Biochemist: The target is receptor transporter protein 3 from Pelodiscus sinensis, possibly just one domain: ENMETWQRMFAQKMAWEKPRDKWSLTPEDNLSPRNLEPGWQLYQQGKAFARFECSGCSRRWPSAQVVLLFQMHLAQRQGRVKMRLFGQTCKKCWAARFEKPVFTQEAMERILDNLVRKILQKCYRESLAKPKFSEPLVEEEVEGPHDTARCEACAL
The starting design is a 63-residue minibinder: NLSMEEILKIFMEFMKGNGIEGVSYKEMQEYREAQEDKEDLLEFFKQIFKTEELFQEFLKQLQ

This is the structural model for those sequences.
């Protein structure tokens, strides 16, 4: 969906968990594991759900292996998260073009719930149970690229 | 023989029978509609299973 929706949902979730701190989420298309600033922490999800459509041949496909990269930092009651969404190429086309993922609201909720859990663990040192809603079977935290030629994240 | 709708229904029941929650039928219908054929749908389901063994058990339900 659009970035304003991501930002609003994230801010609401963090305001619920840490009402005295201010948290923001910003897009960062050049985010990588290699440009982490001192004091920031890296977090990657590799099993998010989304759908894609090829801009060249109109093939559509879902994926349960969508990658998001986050960098997060909390100082002086001000929290910042940088986010990058990774694309995938069409299996039918020869183009090296990465198509952008499109998320359902339910998928965005799960992604952001997982992000909030990580923030509480890493920035506030809290040990938390899983979110009220169960994650999909394979939506697990991953530390780095796990695969393959059609995955934009794997080129990093 | 089975339609993509029937395959989705079997998938959802299999997940529930294994105590797995967290994705609504409504959301899964969006993914069913967001692909061209049964092979793409089955590949999507394969990506969801934690193990190849569970995926193979699911496939037996389609036979």
């Amino acid at each position: 969906e659009n970035m304003e929706t991501w930002q609003r949902m994230f801010a609401q979730k963090m305001a619920w968990e840490k009402p005295r701190d201010k948290w923001s989420l910003t897009p960062e298309d050049n985010l990588s594991p290699r440009n982490l600033e001192p004091g920031w922490q890296l977090y990657q999800q590799g099993k998010a759900f989304a759908r894609f459509e090829c801009s060249g041949c109109s093939r559509r496909w879902p994926s349960a292996q969508v990658v998001l990269l986050f960098q997060m930092h909390l100082a002086q009651r001000q929290g910042r998260v940088k986010m990058r969404l990774f694309g995938q190429t069409c299996k039918k086309c020869w183009a090296a073009r990465f198509e952008k993922p499109v998320f359902t609201q339910e998928a965005m909720e799960r992604i952001l719930d997982n992000l909030v859990r990580k923030i509480l663990q890493k920035c506030y040192r809290e040990s938390l149970a899983k979110p009220k809603f169960s994650e999909p079977l394979v939506e697990e935290e991953v530390e780095g690229p796990h695969d393959t030629a059609r995955c934009e994240a794997c080129a990093l | 023989n089975l339609s993509m709708e029937e395959i989705l229904k079997i998938f959802m029941e299999f997940m529930k029978g294994n105590g797995i929650e967290g994705v609504s039928y409504k959301e899964m219908q969006e993914y069913r509609e967001a692909q061209e054929d049964k092979e793409d749908l089955l590949e999507f389901f394969k990506q969801i299973f934690k193990t190849e063994e569970l995926f193979q058990e699911f496939l037996k339900q389609l036979q």
Where do they meet?

Structural biologist: The target offers strand residues Ala50, Arg51 and Arg59 through Ser63, loop residues including Phe49, Ala64, Gln65 and Thr104, and helical Glu106 and Arg110. The binder approaches mainly with its second and third helices. All structures and outcomes here are computed predictions, unchecked by experiment. Each trial mutates the best binder so far, the parent.

Biochemist: Could Phe44 to Met cost the binder some grip?

Structural biologist: No, the predicted grip stays about the same, so the parent stands. From the third helix, methionine lies against the target's Phe49, Pro62, Ser63 and Ala64, as phenylalanine does. A long, flexible hydrophobe apparently suffices, although backbone hydrogen bonds to the target's Arg60 and Trp61 disappear.

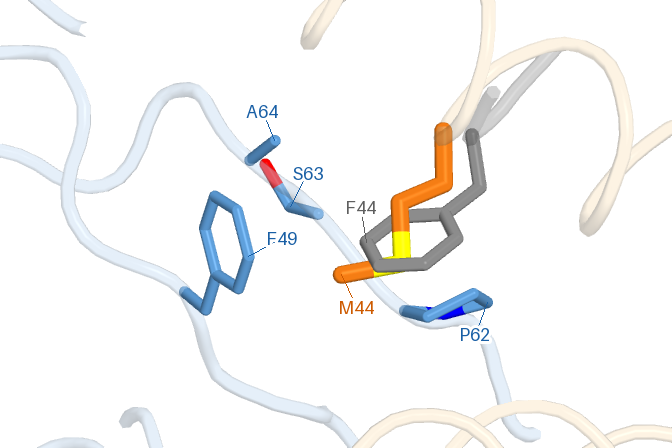
Phe44 to Met beside the target's Phe49, Pro62, Ser63 and Ala64, with the old side chain gray, the new orange and target residues blue. Dashes in these pictures mark polar contacts in a single prediction; the description keeps to bonds found in a majority of the models.

Biochemist: Tell me whether Glu27 to Met with Glu30 to Leu binds better or worse.

Structural biologist: Far worse in the prediction, with no reliable placement of the binder. In the parent's second helix, Glu27 hydrogen-bonds to the target's Thr104 and pairs with its Arg110, while Glu30 pairs with its Arg51. Neither replacement can do that, but this trial cannot separate their effects.

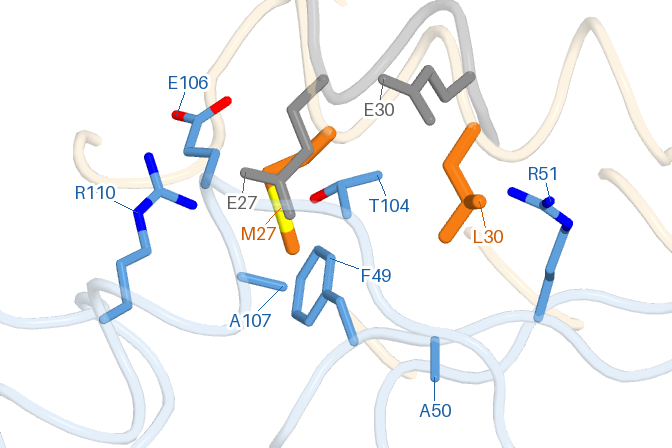
Glu27 to Met and Glu30 to Leu near the target's Arg51, Thr104 and Arg110.

Biochemist: What is the expected affinity change for Glu27 to Asp?

Structural biologist: A large decrease, and the binding mode becomes uncertain. Aspartate keeps the charge but is one carbon shorter, so reaching the target's Thr104 and Arg110 probably matters too.

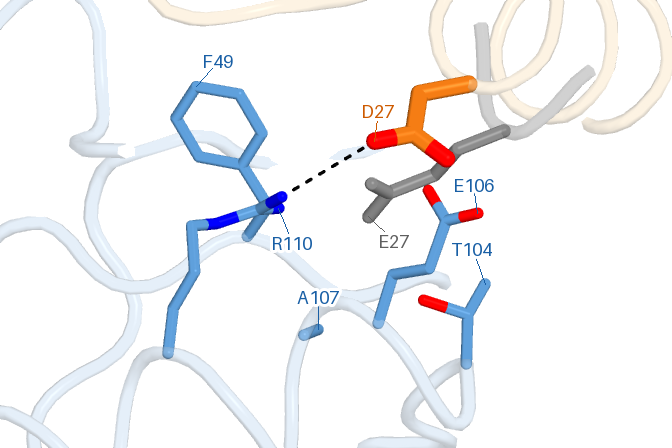
Glu27 to Asp near the target's Thr104, Glu106 and Arg110.

Biochemist: Does Glu30 to Ile improve recognition of the target?

Structural biologist: Yes, predicted recognition improves, and this becomes the parent. The salt bridge to the target's Arg51 gives way to packing against Arg51 and Thr104. Arginine has a hydrocarbon stem, which may suit a nonpolar neighbor better than an exposed ion pair suits its tip.

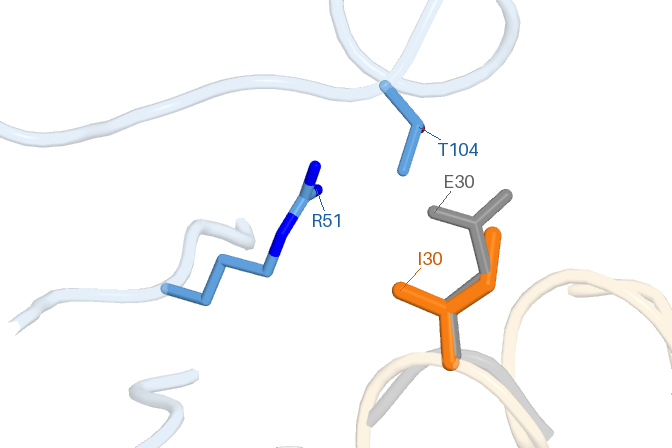
Glu30 to Ile beside the target's Arg51 and Thr104.

Biochemist: Could Ile20 to Gln loosen the grip?

Structural biologist: No, the modelled grip holds about steady, and the parent stays. This loop isoleucine only grazes the target's Glu135 and Pro136, and glutamine finds no lasting partner, so little seems at stake.

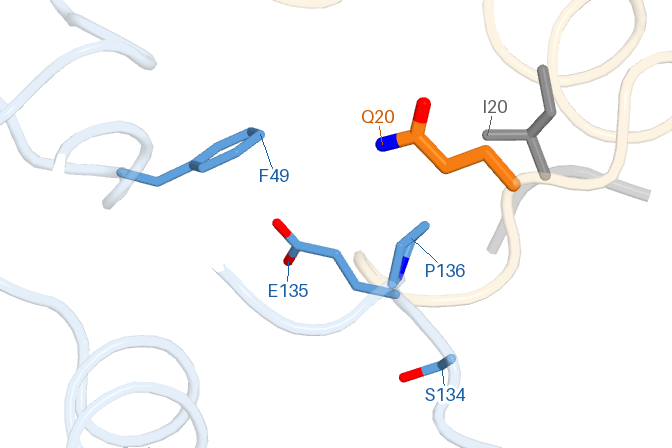
Ile20 to Gln near the target's Glu135 and Pro136.

Biochemist: Does Glu21 to Phe with Lys46 to His leave binding better or worse?

Structural biologist: Better, by prediction, and both carry forward. Loop residue 21 moves from the target's Ser134 onto its Phe49, bringing aromatic rings together. Residue 46, in the third helix, has no persistent contact either way. Binder Glu43 also gains a salt bridge to the target's Lys91, and binder Ile48 meets its Ala64. The new ring is a plausible cause, but neither mutation is tested alone.

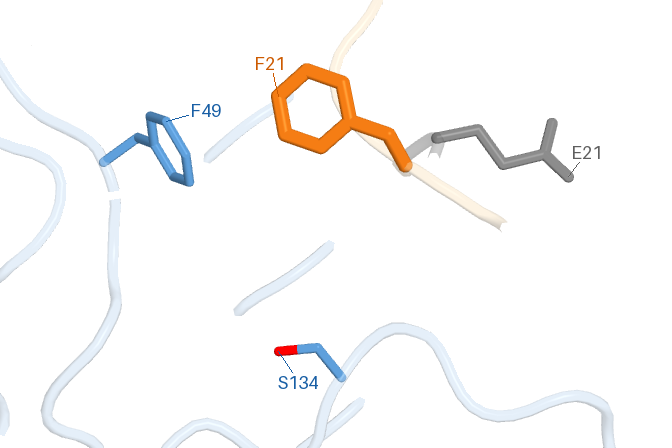
Glu21 to Phe with the target's Phe49 and Ser134.

Biochemist: How is affinity expected to change with Tyr31 to Val?

Structural biologist: It falls sharply. Tyrosine extends from the second helix over the target's Phe49, Ala50 and Pro62, whereas valine holds on to none of them. The binder shifts, and its Phe21 leaves the target's Phe49. Valine is probably too short to cover this nonpolar patch.

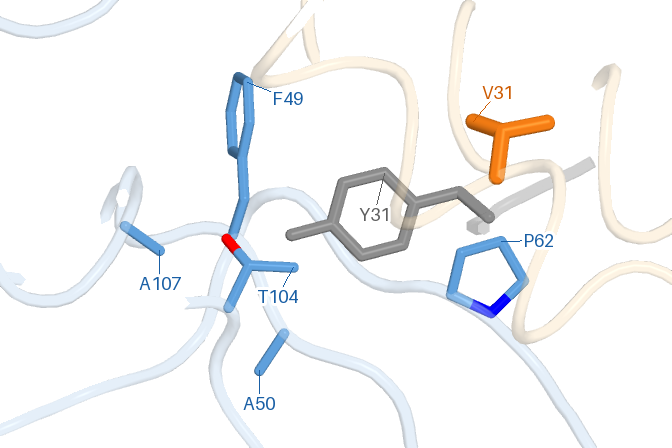
Tyr31 to Val near the target's Phe49, Ala50 and Pro62.

Biochemist: Does Ala34 to Glu confer improved recognition?

Structural biologist: No, computed recognition is essentially unaffected, so alanine stays. In the second helix it just brushes the target's Arg60, Trp61 and Pro62. Glutamate rests against the target's Arg51 and Arg60 and forms a salt bridge with Arg51, while binder Tyr31 loses the target's Ala50. Added contacts need not bring a gain.

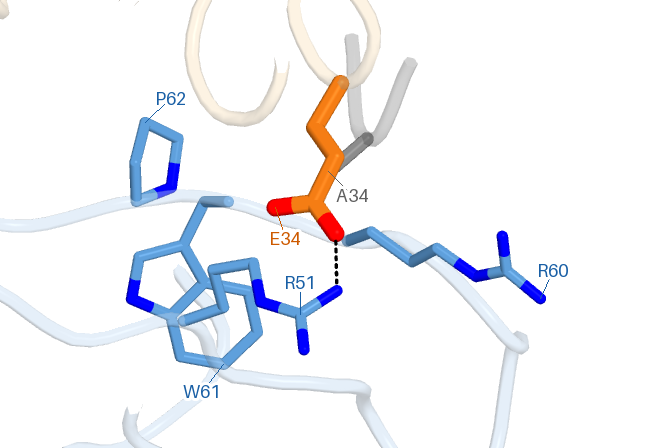
Ala34 to Glu among the target's Arg51, Arg60, Trp61 and Pro62.

Biochemist: Could Ile20 to Gln cost the current parent some grip?

Structural biologist: No, the predicted grip again barely changes. Neither side chain keeps contact with the target here, and isoleucine remains.

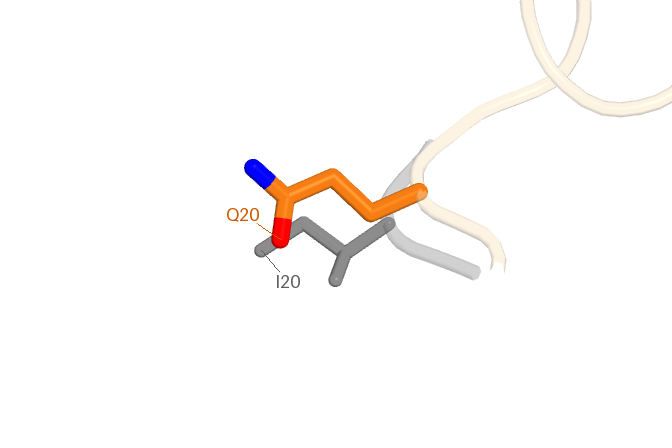
Ile20 to Gln, with no target residue close enough to draw.

Biochemist: Tell me whether Ile30 to Val binds better or worse than the parent.

Structural biologist: Neither; modelled binding looks about equal, and isoleucine stays. Valine also leans on the target's Arg51, so a smaller branched hydrophobe seems enough.

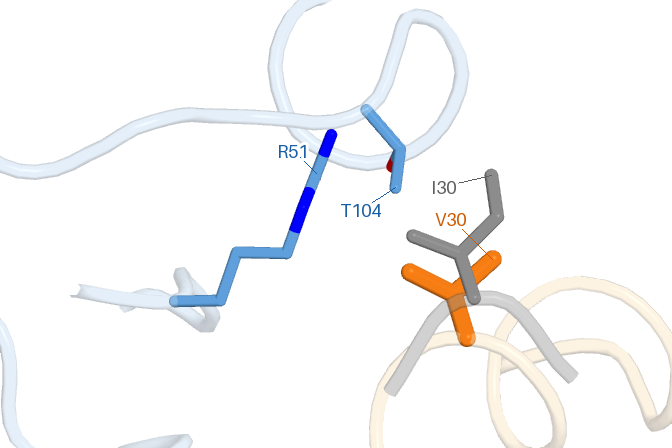
Ile30 to Val beside the target's Arg51 and Thr104.

Biochemist: What is the expected affinity change for Glu27 to Lys with Glu43 to Ser?

Structural biologist: A steep decrease, with no dependable bound arrangement. Lysine might complement the target's Glu106, but it replaces the partner of Arg110 with a like charge. Serine, in the third helix, cannot keep the salt bridge to the target's Lys91. Either could contribute, though the result fits the earlier losses at position 27.

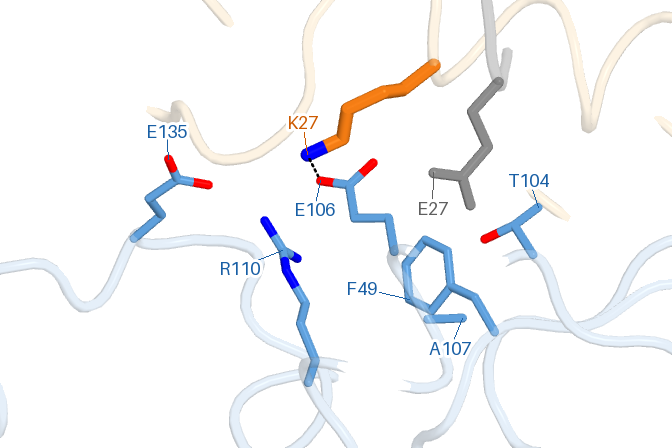
Glu27 to Lys near the target's Thr104, Glu106 and Arg110.

Biochemist: Does Gln47 to Leu improve recognition?

Structural biologist: No, predicted recognition worsens greatly. Both side chains reach from the third helix to the target's Gln65, but only glutamine hydrogen-bonds to the backbone of its Ala64. That bond probably matters more than added hydrophobicity.

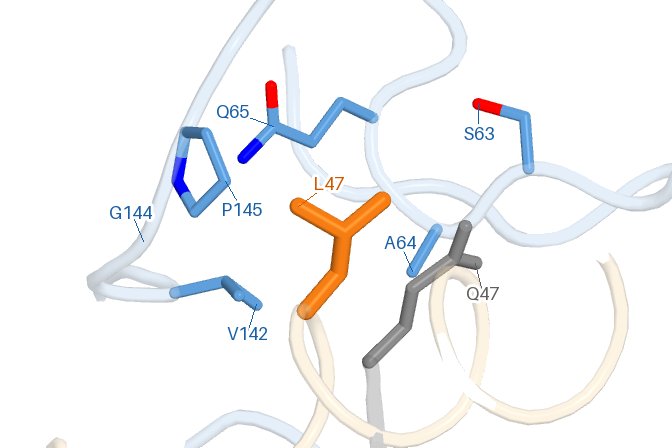
Gln47 to Leu beside the target's Ala64 and Gln65.

Biochemist: Could Phe44 to Tyr with Lys50 to Met weaken the grip?

Structural biologist: Yes, the modelled grip loosens drastically, leaving the binder's position unresolved. Binder Lys50, in a loop, has no stable contact in this parent, while Phe44 nestles against the target's Phe49 and Pro62 through Ala64. An added hydroxyl may fit poorly there, but the two mutations are not separated.

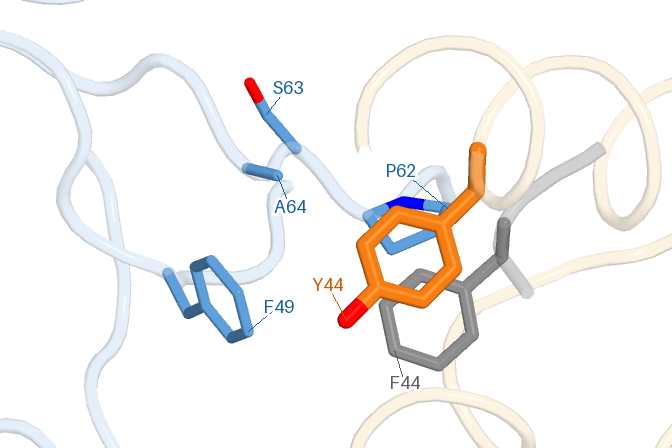
Phe44 to Tyr near the target's Phe49, Pro62, Ser63 and Ala64.

Biochemist: Is binding better or worse with Tyr31 to Asn?

Structural biologist: Much worse, as predicted. Asparagine only skims the target's Phe49, Ala50, Arg51 and Pro62. The binder shifts, and new salt bridges to the target's Arg59 and Arg60 do not compensate. Together with valine, this suggests the patch needs a large side chain.

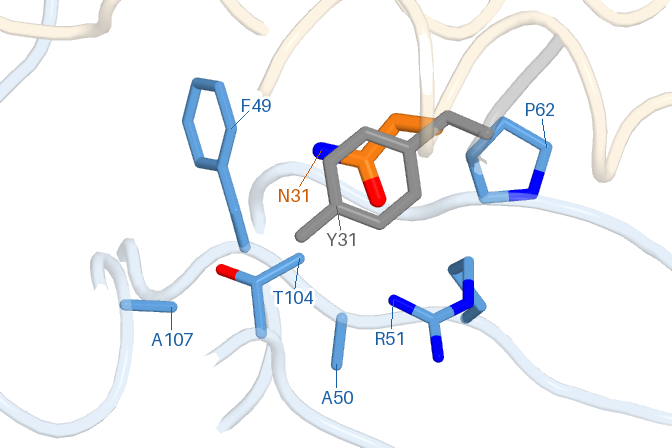
Tyr31 to Asn near the target's Phe49, Ala50, Arg51 and Pro62.

Biochemist: What affinity change is expected for Phe44 to Trp?

Structural biologist: A decrease. Tryptophan keeps the target's Phe49, Pro62 and Ser63, but both it and binder Ile48 lose the target's Ala64. The double ring may be too bulky to sit well.

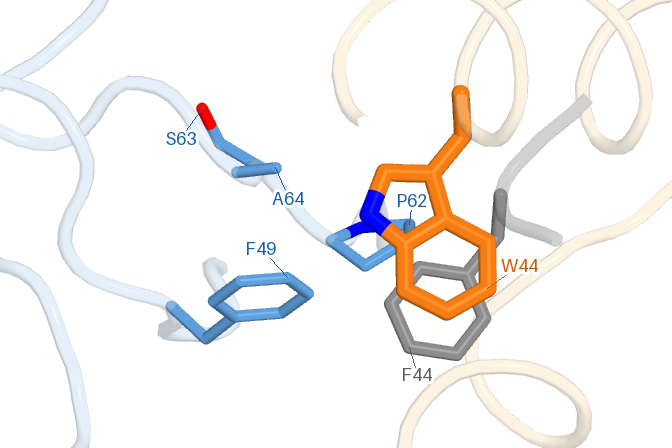
Phe44 to Trp beside the target's Phe49, Pro62, Ser63 and Ala64.

Biochemist: Does Ile30 to Leu with Glu43 to Asp confer improved recognition?

Structural biologist: No, computed recognition is about level, and the parent stands. Leucine makes only glancing contact with the target's Arg51 and Thr104, and aspartate loses the salt bridge to its Lys91. That bridge looks dispensable, and leucine's tolerance here points to Glu27 to Met as the likelier problem in the earlier pairing.

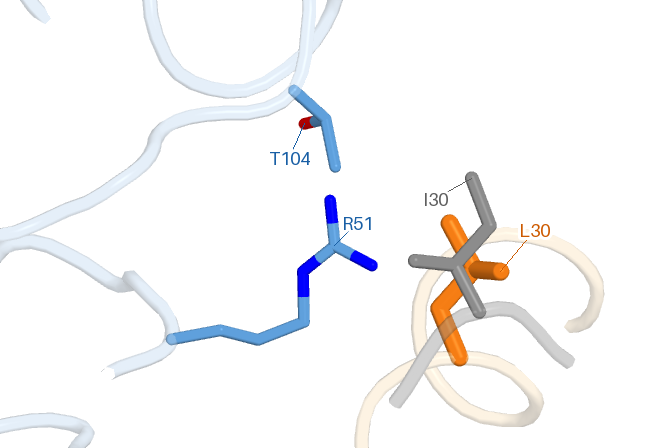
Ile30 to Leu near the target's Arg51 and Thr104.

Biochemist: Could Phe44 to Val cost some grip?

Structural biologist: Yes, a great deal of the predicted grip, and no convincing complex emerges. Valine presumably cannot span the target's Phe49 and Pro62 through Ala64 as phenylalanine and methionine do.

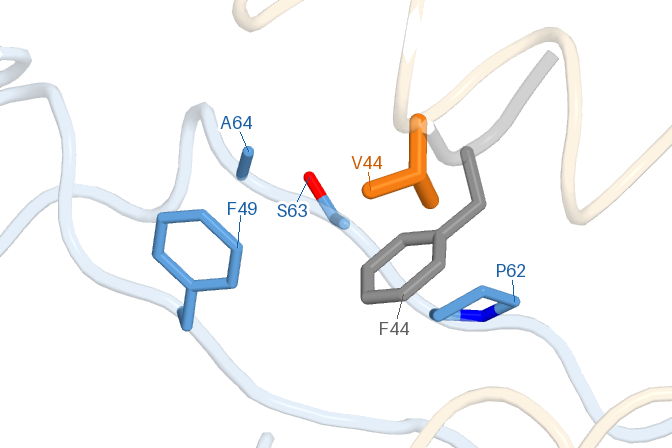
Phe44 to Val near the target's Phe49, Pro62, Ser63 and Ala64.

Biochemist: Tell me whether Gln35 to Ser binds better or worse.

Structural biologist: Better in the prediction, so it is kept. This loop glutamine rests on the target's Pro62, which serine hardly touches. Meanwhile, binder Glu33 gains a backbone hydrogen bond to the target's Arg60, Glu36 settles against its Arg59, and Asp40 forms a salt bridge with that arginine. Binder Ile48 loses the target's Ala64. Serine's own contacts do not explain the gain; perhaps it lets the loop sit closer.

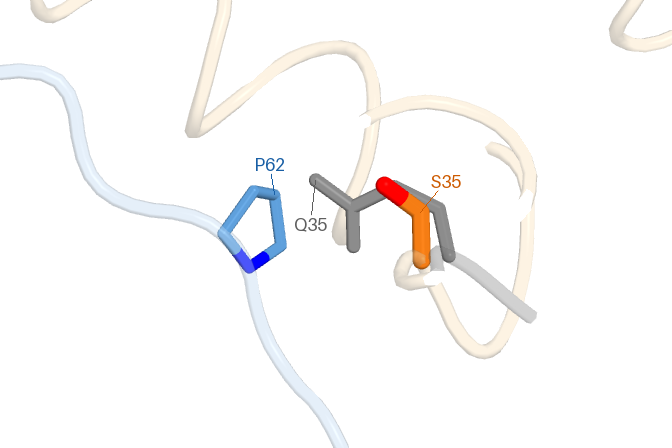
Gln35 to Ser beside the target's Pro62.

Biochemist: Which design is best overall?

Structural biologist: The one carrying Glu21 to Phe, Glu30 to Ile, Gln35 to Ser and Lys46 to His. It is predicted to bind far better than the start, with a confidently modelled interface: NLSMEEILKIFMEFMKGNGIFGVSYKEMQIYREASEDKEDLLEFFHQIFKTEELFQEFLKQLQ

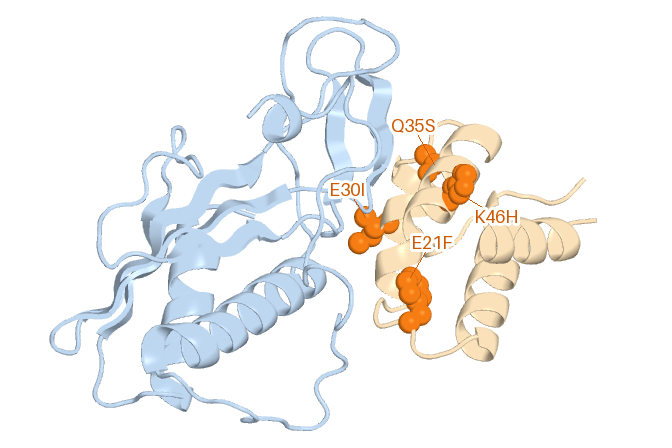
The final complex, with the target pale blue, the binder pale orange and side chains that differ from the start as orange spheres.

Biochemist: So what does this target want from a binder?

Structural biologist: The predictions favor covering the target's Phe49 and Pro62 with a large side chain like tyrosine at binder position 31 and phenylalanine or methionine at 44, probably helped by phenylalanine at 21. They favor glutamate at 27, reaching the target's Thr104 and Arg110, and glutamine at 47, bonding to its Ala64 backbone. A branched hydrophobe suits position 30, against the target's Arg51, and serine suits 35. They disfavor shortening or replacing the acid at 27, small residues at 31, valine, tryptophan and possibly tyrosine at 44, and losing the hydrogen bond at 47.